User: My target is a DUF4238 domain-containing protein from Bradyrhizobium, possibly just one domain of it. How does the starting design, a 93-residue minibinder, sit on it?

Target: MNRLLIGSADKTNLLLQLLQNETTVTVIDPTGELARAAANRLPPALTQRALYFDPADMARPVGLNVLEKVSTDDRHRVTEQLCAYFEAMWPNGWGAQSNYILANCLRLLLDSNETLLGTIKLLTDPTFSEQLLRRCRDPIVRANWNVINSWDQRQRQAALAPLQNKLGTLLMSPMIRNIVGQTRTTFSNKTTVIIANLDRAKLGDITARLLGGLLITRSTGHVIINDYGFFSAPLPLPERRFTIAVNFLDELSLRLRNDVLGIEQKFVFKTHKKDADELSFHVRLMNPRVLVDLDPGEVRTAAGFLYPERPPSLNRLKALKRRTKACHTRTRLKVERDIQKFMG

Starting design: GESWLEDPRYLEVAWRGTMSPEEKREFRRMIREEYREELRDIREEFRENIRAVRRAGGPDAEREARAYYREDLEMLRKGFREDREDVAETRNV

Here is the predicted structure of the unmutated complex.
């Protein structure tokens, strides 16, 4: 059952309660506080199946290659998903030609088990595209690249510049590059619990949004998204079981707002009049003022009022960090050395 | 509590791809100090856990607490080995 937590009050206690007994879950947290609190409350038996994803720890980047080992039958779908996500991140600057070029880049990279960093190399180094084309078995992708490679300098510059500008700026970040530029994802499907500390103050907004979206494409099971309003521009509602926390309906587009209001289970925290008017019916209240006047820790559902208690800490954050460091990272020195060799 | 890999001098080494003998000695010292600090933390966490388990649990709970402690130590030793190898494998200036 999908869940909506909505209102301006702190939702951490309820989110932590909803995480209890979850053994296959991805937590996406742009504040950092929920991620740390969740990691501290991780049952010790789950430590061996959990990953603390902390991109701000630039010293030991987790590897996340979203192009790794995608089956032949899934490559088109993965390409479409990634292109749609990148378009959503730059809605005013992403044209049909940029989408076409990125799609064809991704199709070559997927066939050769390369990384997103290979997009830059494909756009700048024709020997790299020739190398990957020798292994390409899709006749349409091959034909498309024959056309792209036939363009003169003026045509290439005009067609490629918008994509180069966006990807080049994004991949200039060592924080992003050292995660997505590793050829092997450093965790497997045996990692069923992912706690992502995507603290905006440390990562910046673009990095937090990108990495959150990429983790969701790799996730299985329940997806929990704290502060979904922050992600909503590039990130649609997940197609799998989800729990989202939203501060205000006005953070969402009108279409997304209607989808969010349709979520089956609603937990309404203290909110303002405008949202209270929209939400009161959904939680069986005749008077929206009740939602305005909730205590900060109080929650209204269709079944009545709740007052979620904070689950006790088990002090497991450090242990999870140690396991992630030992099992699911590579040092920055090794990663940057490999990237330098790749970029040549 | 800060990792030796967060030292600003490491960022410079990472891009340069080499270490002087003096830099290797300093990073080895930092790695050992980090190891000692983390080991103290693991031991204190275990002492707290085992006290709680003895008050309220039984032999099965004690066995689990000791197993988790052993895992924490194993992960620490693995990380320490990898850190030492990183320094040793870096080319000299």
């Amino acid at each position: 059952m999908n869940r909506l937590l909505i209102g301006s009050a702190d939702k951490t206690n309820l989110l932590l309660q909803l995480l209890q007994n979850e053994t296959t879950v991805t937590v996406i947290d742009p504040t950092g506080e929920l991620a740390r609190a969740a990691a501290n409350r991780l049952p010790p038996a789950l430590t061996q199946r959990a990953l603390y994803f902390d991109p701000a720890d630039m010293a030991r980047p987790v590897g996340l290659n979203v192009l790794e080992k995608v089956s032949t039958d899934d490559r088109h779908r993965v390409t479409e998903q990634l292109c749609a996500y990148f378009e959503a991140m730059w809605p005013n600057g992403w044209g049909a030609q940029s989408n076409y070029i990125l799609a064809n880049c991704l199709r070559l990279l997927l066939d050769s088990n390369e990384t997103l960093l290979g997009t830059i190399k494909l756009l700048t180094d024709p020997t790299f595209s020739e190398q990957l084309l020798r292994r390409c078995r899709d006749p349409i992708v091959r034909a498309n690249w024959n056309v792209i490679n036939s363009w003169d300098q003026r045509q290439r510059q005009a067609a490629l510049a918008p994509l180069q500008n966006k990807l080049g700026t994004l991949l200039m970040s060592p924080m992003i590059r050292n995660i997505v530029g590793q050829t092997r994802t450093t965790f497997s499907n045996k990692t069923t619990v992912i706690i992502a500390n995507l603290d905006r103050a440390k990562l910046g907004d673009i990095t937090a949004r990108l990495l959150g979206g990429l983790l969701i494409t790799r996730s299985t099971g329940h997806v929990i998204i704290n502060d979904y309003g922050f992600f909503s521009a590039p990130l649609p509602l997940p197609e799998r079981r989800f729990t989202i926390a939203v501060n205000f309906l006005d953070e969402l587009s009108l279409r997304l707002r209607n989808d969010v209001l349709g979520i089956e289970q609603k937990f309404v925290f203290k909110t303002h009049k405008k949202d209270a008017d929209e939400l009161s019916f959904h939680v069986r209240l005749m008077n929206p003022r009740v939602l305005v006047d909730l205590d900060p820790g109080e929650v209204r559902t269709a079944a009545g009022f709740l007052y979620p208690e904070r689950p006790p800490s088990l002090n497991r954050l450090k242990a999870l960090k140690r396991r992630t460091k030992a099992c699911h990272t590579r040092t920055r020195l090794k990663v940057e050395r490999d990237i330098q060799k790749f970029m040549g | 509590g800060e990792s030796w890999l967060e030292d600003p001098r490491y960022l410079e080494v990472a891009w340069r791809g080499t270490m002087s003998p003096e830099e290797k000695r300093e990073f080895r010292r930092m790695i050992r100090e980090e190891y000692r600090e983390e080991l103290r933390d693991i031991r204190e966490e275990f002492r707290e856990n085992i006290r709680a388990v003895r008050r309220a649990g039984g032999p099965d709970a004690e066995r689990e607490a000791r197993a988790y402690y052993r895992e924490d130590l194993e992960m620490l030793r693995k990380g320490f080995r990898e850190d030492r190898e990183d320094v040793a494998e870096t080319r000299n200036v």

Reply: All structures and binding changes here are computed predictions, not observations. The binder lays acidic side chains against a basic surface. Its helix 3 pairs Asp72 with the target's Arg316 and Arg322, Glu82 and Asp83 with Arg60, and Asp86 with Lys334. From helix 2, Asp41 and Glu45 reach the target's Lys318 and Arg322. This design is the first running best.

User: What does L11K/K78F/E89V do?

Reply: Binder Lys78 rests on the target's Ala326 and hydrogen-bonds to its backbone, while Leu11 and Glu89 only graze Arg332 and Lys334. The variant ranks far lower, with no reliable pose. Phenylalanine cannot make that hydrogen bond, which may contribute.

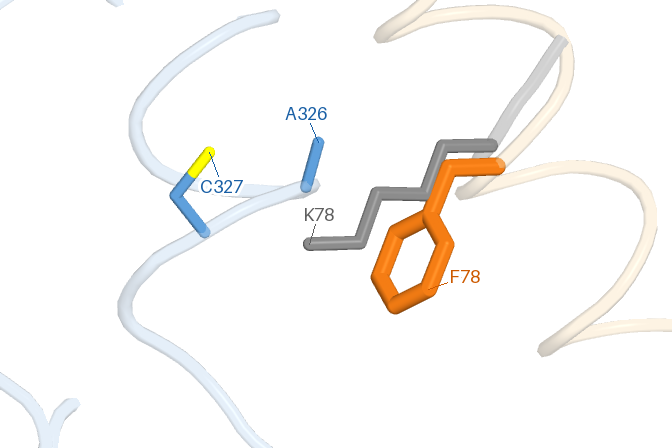
K78F near target Ala326 and Cys327, with the old side chain gray, the new one orange and target residues blue. Only one of the repeated predictions is pictured each time, with dashes for its possible hydrogen bonds; only those that persist from model to model count as bonds in the text.

User: And Y68E/M75E/D86E?

Reply: Binder Tyr68 packs on the target's Pro44 and Ala45, Met75 on Arg323 and Ala326, and Asp86 bonds with Thr331 and Lys334. This is predicted to weaken binding. Its placement is uncertain, but a charge at 68 plausibly suits that nonpolar patch poorly.

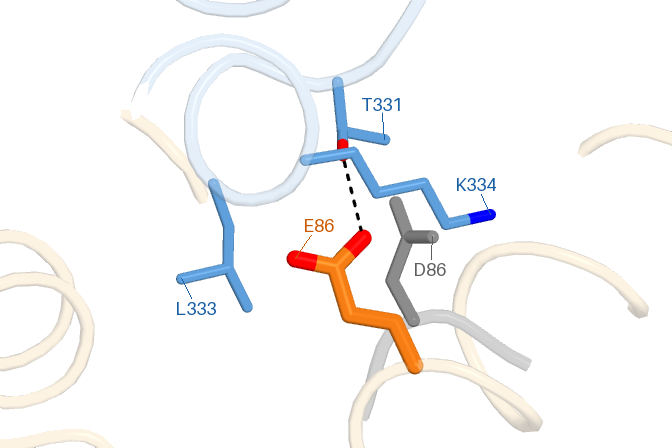
D86E near target Thr331, Leu333 and Lys334.

User: What about Y68I/D83S/D86S?

Reply: This replaces the same tyrosine and the aspartates paired with target Arg60 and Lys334. The ranking is about unchanged, so the start stays. Ile68 still packs on Pro44, while the serines hardly reach the target, suggesting that neither salt bridge is essential.

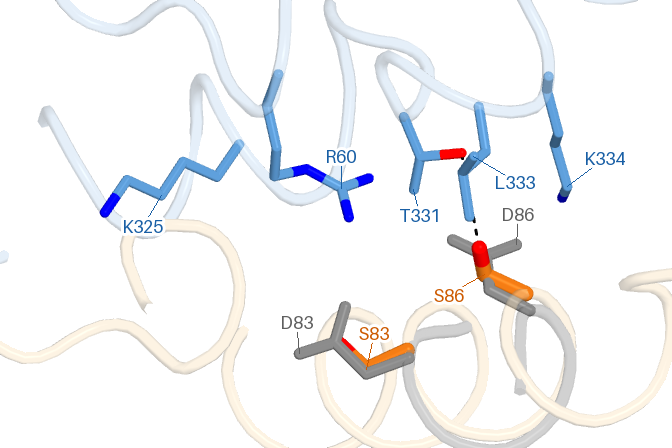
D86S and D83S near target Arg60, Thr331 and Lys334.

User: How does Y10R/L11Q/I42Q fare?

Reply: Binder Tyr10 and Leu11 skim the target's Thr331 to Leu333, and Ile42 packs on Arg322. The variant is inferior by the score. No dependable pose emerges, so lost nonpolar contact is only a guess at the cause.

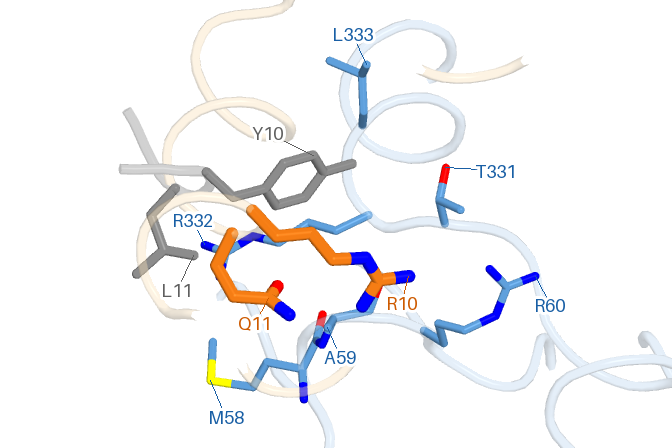
Y10R and L11Q, laid onto the earlier pose, near target Thr331, Arg332 and Leu333.

User: And D72Q/K78Y?

Reply: Binder Asp72 bridges the target's Arg316 and Arg322, and Lys78 holds Ala326. The pair ranks much lower and cannot be placed confidently. Neutralizing an acid between two arginines is probably costly, though the tyrosine could also be responsible.

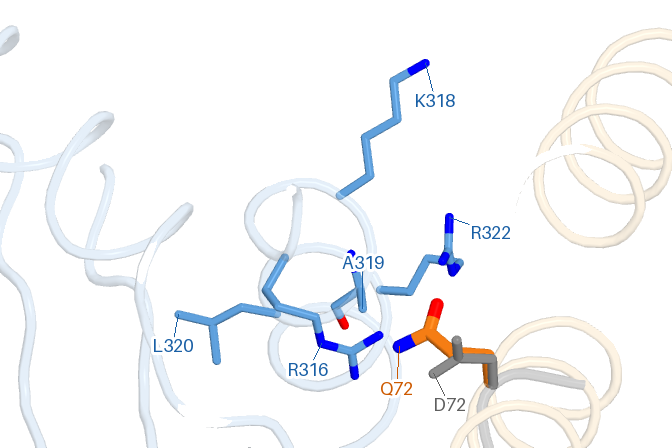
D72Q, laid onto the earlier pose, near target Arg316 and Arg322.

User: What happens with Y68L/D72V/D86E?

Reply: The old residues contact the target's Pro44 and Ala45, its Arg316 and Arg322, and its Thr331 and Lys334, respectively. Predicted binding weakens sharply, and the pose is unresolved. Losing Asp72's charge is again a suspect, but is not isolated.

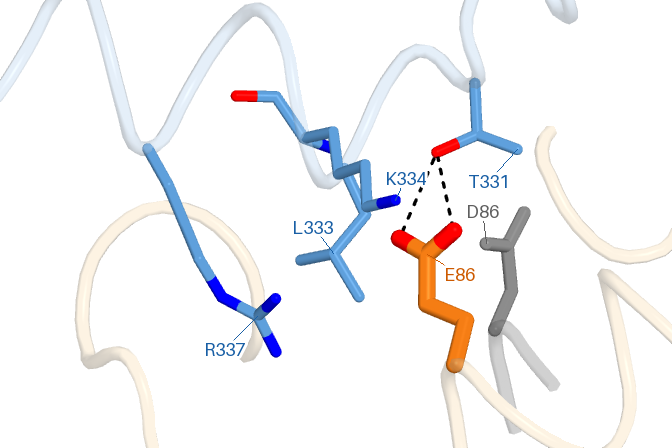
D86E near target Thr331, Lys334 and Arg337.

User: What about M75A/E82Q?

Reply: Binder Met75 lies on target Arg323 and Ala326, and Glu82 pairs with Arg60. The variant ranks about level and is not kept. Ala75 still touches Arg323, and Gln82 hydrogen-bonds to the Ala326 backbone as Lys78 loses that bond. Methionine's bulk seems dispensable.

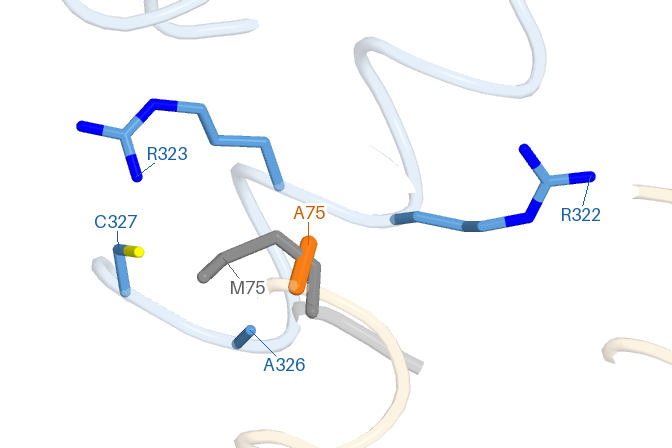
M75A near target Arg323 and Ala326.

User: And A14E/Y68H/K78N?

Reply: Binder Ala14 packs on target Leu333, Tyr68 on Pro44 and Ala45, and Lys78 on Ala326. By the score this is far inferior. With no trustworthy pose, I can only infer that shorter or more polar replacements fit these nonpolar partners badly.

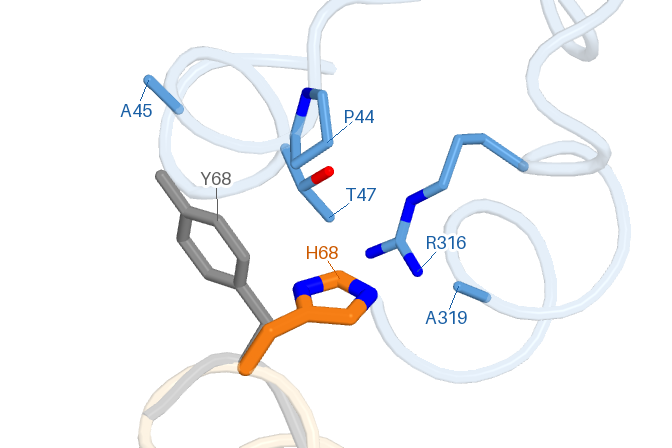
Y68H, laid onto the earlier pose, near target Pro44 and Ala45.

User: What does L5E/A14I/E82Q do?

Reply: Binder Leu5, in a loop, packs on the target's Ala59 and Arg60, Ala14 touches Leu333, and Glu82 pairs with Arg60. This is predicted to strengthen binding greatly and becomes the running best.

Glu5 keeps the packing and adds a salt bridge to Arg60. Ile14 covers both Arg332 and Leu333, and Gln82 hydrogen-bonds to Arg60 and the Ala326 backbone. Lys78's backbone bond and the Asp72–Arg316 and Asp86–Lys334 bridges are lost. Since E82Q brought no gain alongside M75A, the new acid and larger hydrophobe may matter more, though neither is tested alone.

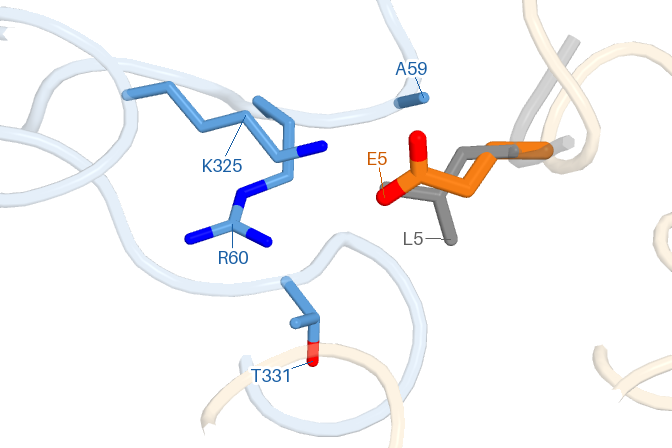
L5E near target Ala59, Arg60 and Lys325.

User: From there, what about Y10F/I42R/E45Q?

Reply: Binder Tyr10 brushes target Leu333, while Ile42 packs on Arg322 and Glu45 pairs with it. The variant falls far below the running best in rank. Its pose is unclear, but adding a positive charge and removing a negative one beside Arg322 probably causes repulsion.

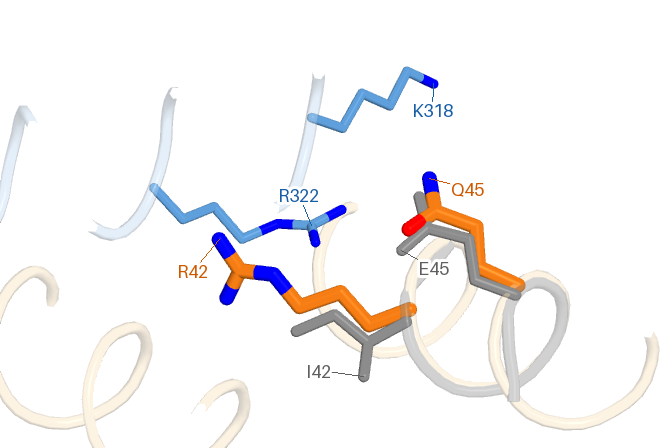
E45Q and I42R, laid onto the earlier pose, near target Lys318 and Arg322.

User: And E71D/M75D?

Reply: Binder Glu71 hydrogen-bonds to target Gln48 and pairs with Arg323, while Met75 packs on Arg322, Arg323, Ala326 and Cys327. The variant is superior by the score, and both substitutions join the running best.

Asp71 keeps Gln48, and Asp75 takes over the Arg323 bridge. Glu45 switches from Arg322 to Arg316, which Asp72 also regains. An extra acid among these arginines likely helps. Glutamate at 75 appeared in a lower-ranking variant, so length or the accompanying substitutions may matter.

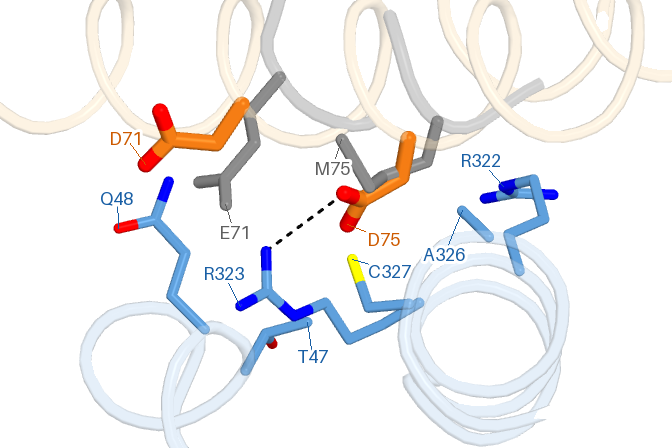
M75D and E71D near target Gln48, Arg322 and Arg323.

User: How does E5L/D75P/Q82L fare?

Reply: Binder Glu5 now bridges target Arg60 and Lys325, Asp75 pairs with Arg323, and Gln82 bonds to Arg60 and Ala326. A large weakening of binding is predicted. Leu5 and Pro75 still pack, but Leu82 barely reaches, and all those polar bonds disappear. Proline may also distort helix 3.

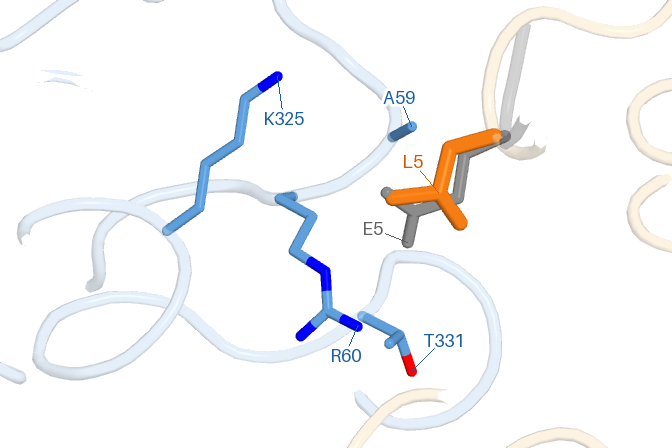
E5L near target Ala59, Arg60 and Lys325.

User: What about L76A/G79R?

Reply: Binder Leu76 lightly touches target Arg322, and Gly79 grazes Lys325 and Ala326. This ranks lower. Ala76 makes no steady contact, while Arg79 packs on Lys325, bringing positive charge close to it and Arg60. Asp83 loses its Lys325 bridge, consistent with crowding and repulsion.

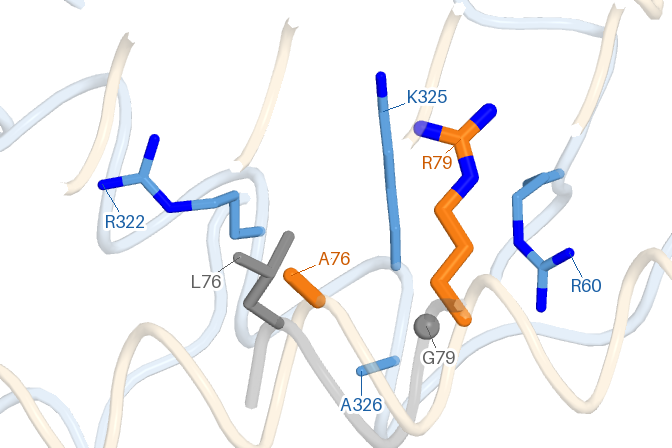
G79R and L76A near target Arg60, Arg322 and Lys325.

User: And D71E/D83Y?

Reply: Binder Asp71 hydrogen-bonds to target Gln48, and Asp83 bridges Arg60 and Lys325. The ranking barely moves, so the running best stands. Glu71 pairs with Arg323, and Tyr83 packs on Arg60 and Thr331, while Glu5 loses Arg60. New packing may offset the lost salt bridges.

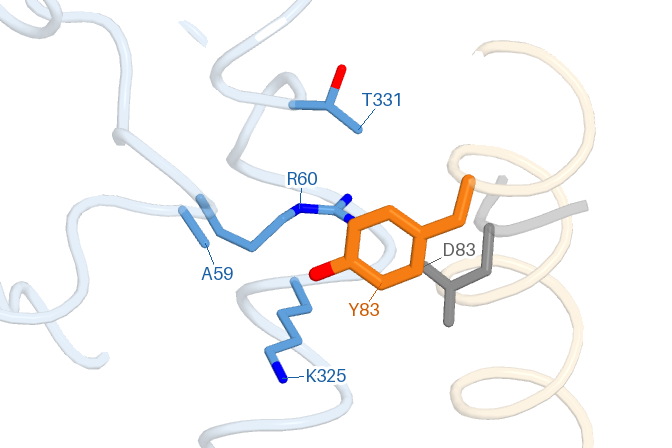
D83Y near target Arg60, Lys325 and Thr331.

User: Which design comes out best overall?

Reply: The one carrying L5E/A14I/E71D/M75D/E82Q. It ranks far higher than the start, with a confidently predicted interface.

Final design: GESWEEDPRYLEVIWRGTMSPEEKREFRRMIREEYREELRDIREEFRENIRAVRRAGGPDAEREARAYYRDDLEDLRKGFRQDREDVAETRNV

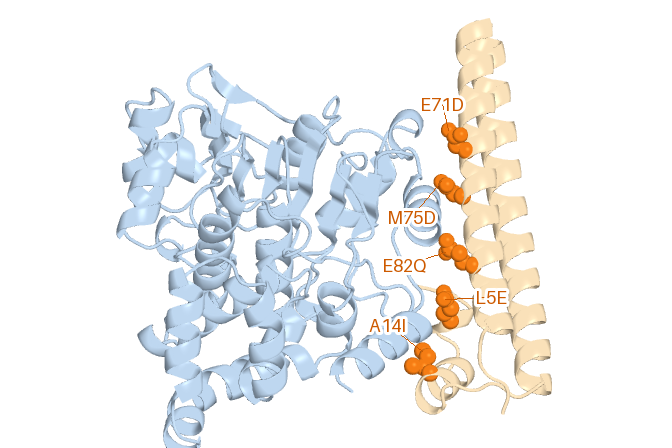
The final complex, with the target pale blue, the binder pale orange and side chains that differ from the start as orange spheres.

User: What does this target want from a binder?

Reply: The predictions favor acids facing its basic residues: binder Glu5 at Arg60 and Lys325, Glu45 and Asp72 at Arg316, and Asp75 at Arg323. They also favor hydrogen bonds from Asp71 to Gln48 and from Gln82 to Arg60 and the Ala326 backbone. Packing comes from Ile14 on Arg332, Ile42 on Arg322, Tyr68 on Pro44 and Ala45, and Lys78 on Ala326. Positions 83 and 86 look more forgiving, tolerating serine.

Because substitutions came in groups, individual blame is tentative. Still, the predictions argue against positive charge at 42 or 79, neutralizing Asp72, replacing Lys78, charged or histidine side chains at 68, and proline within helix 3.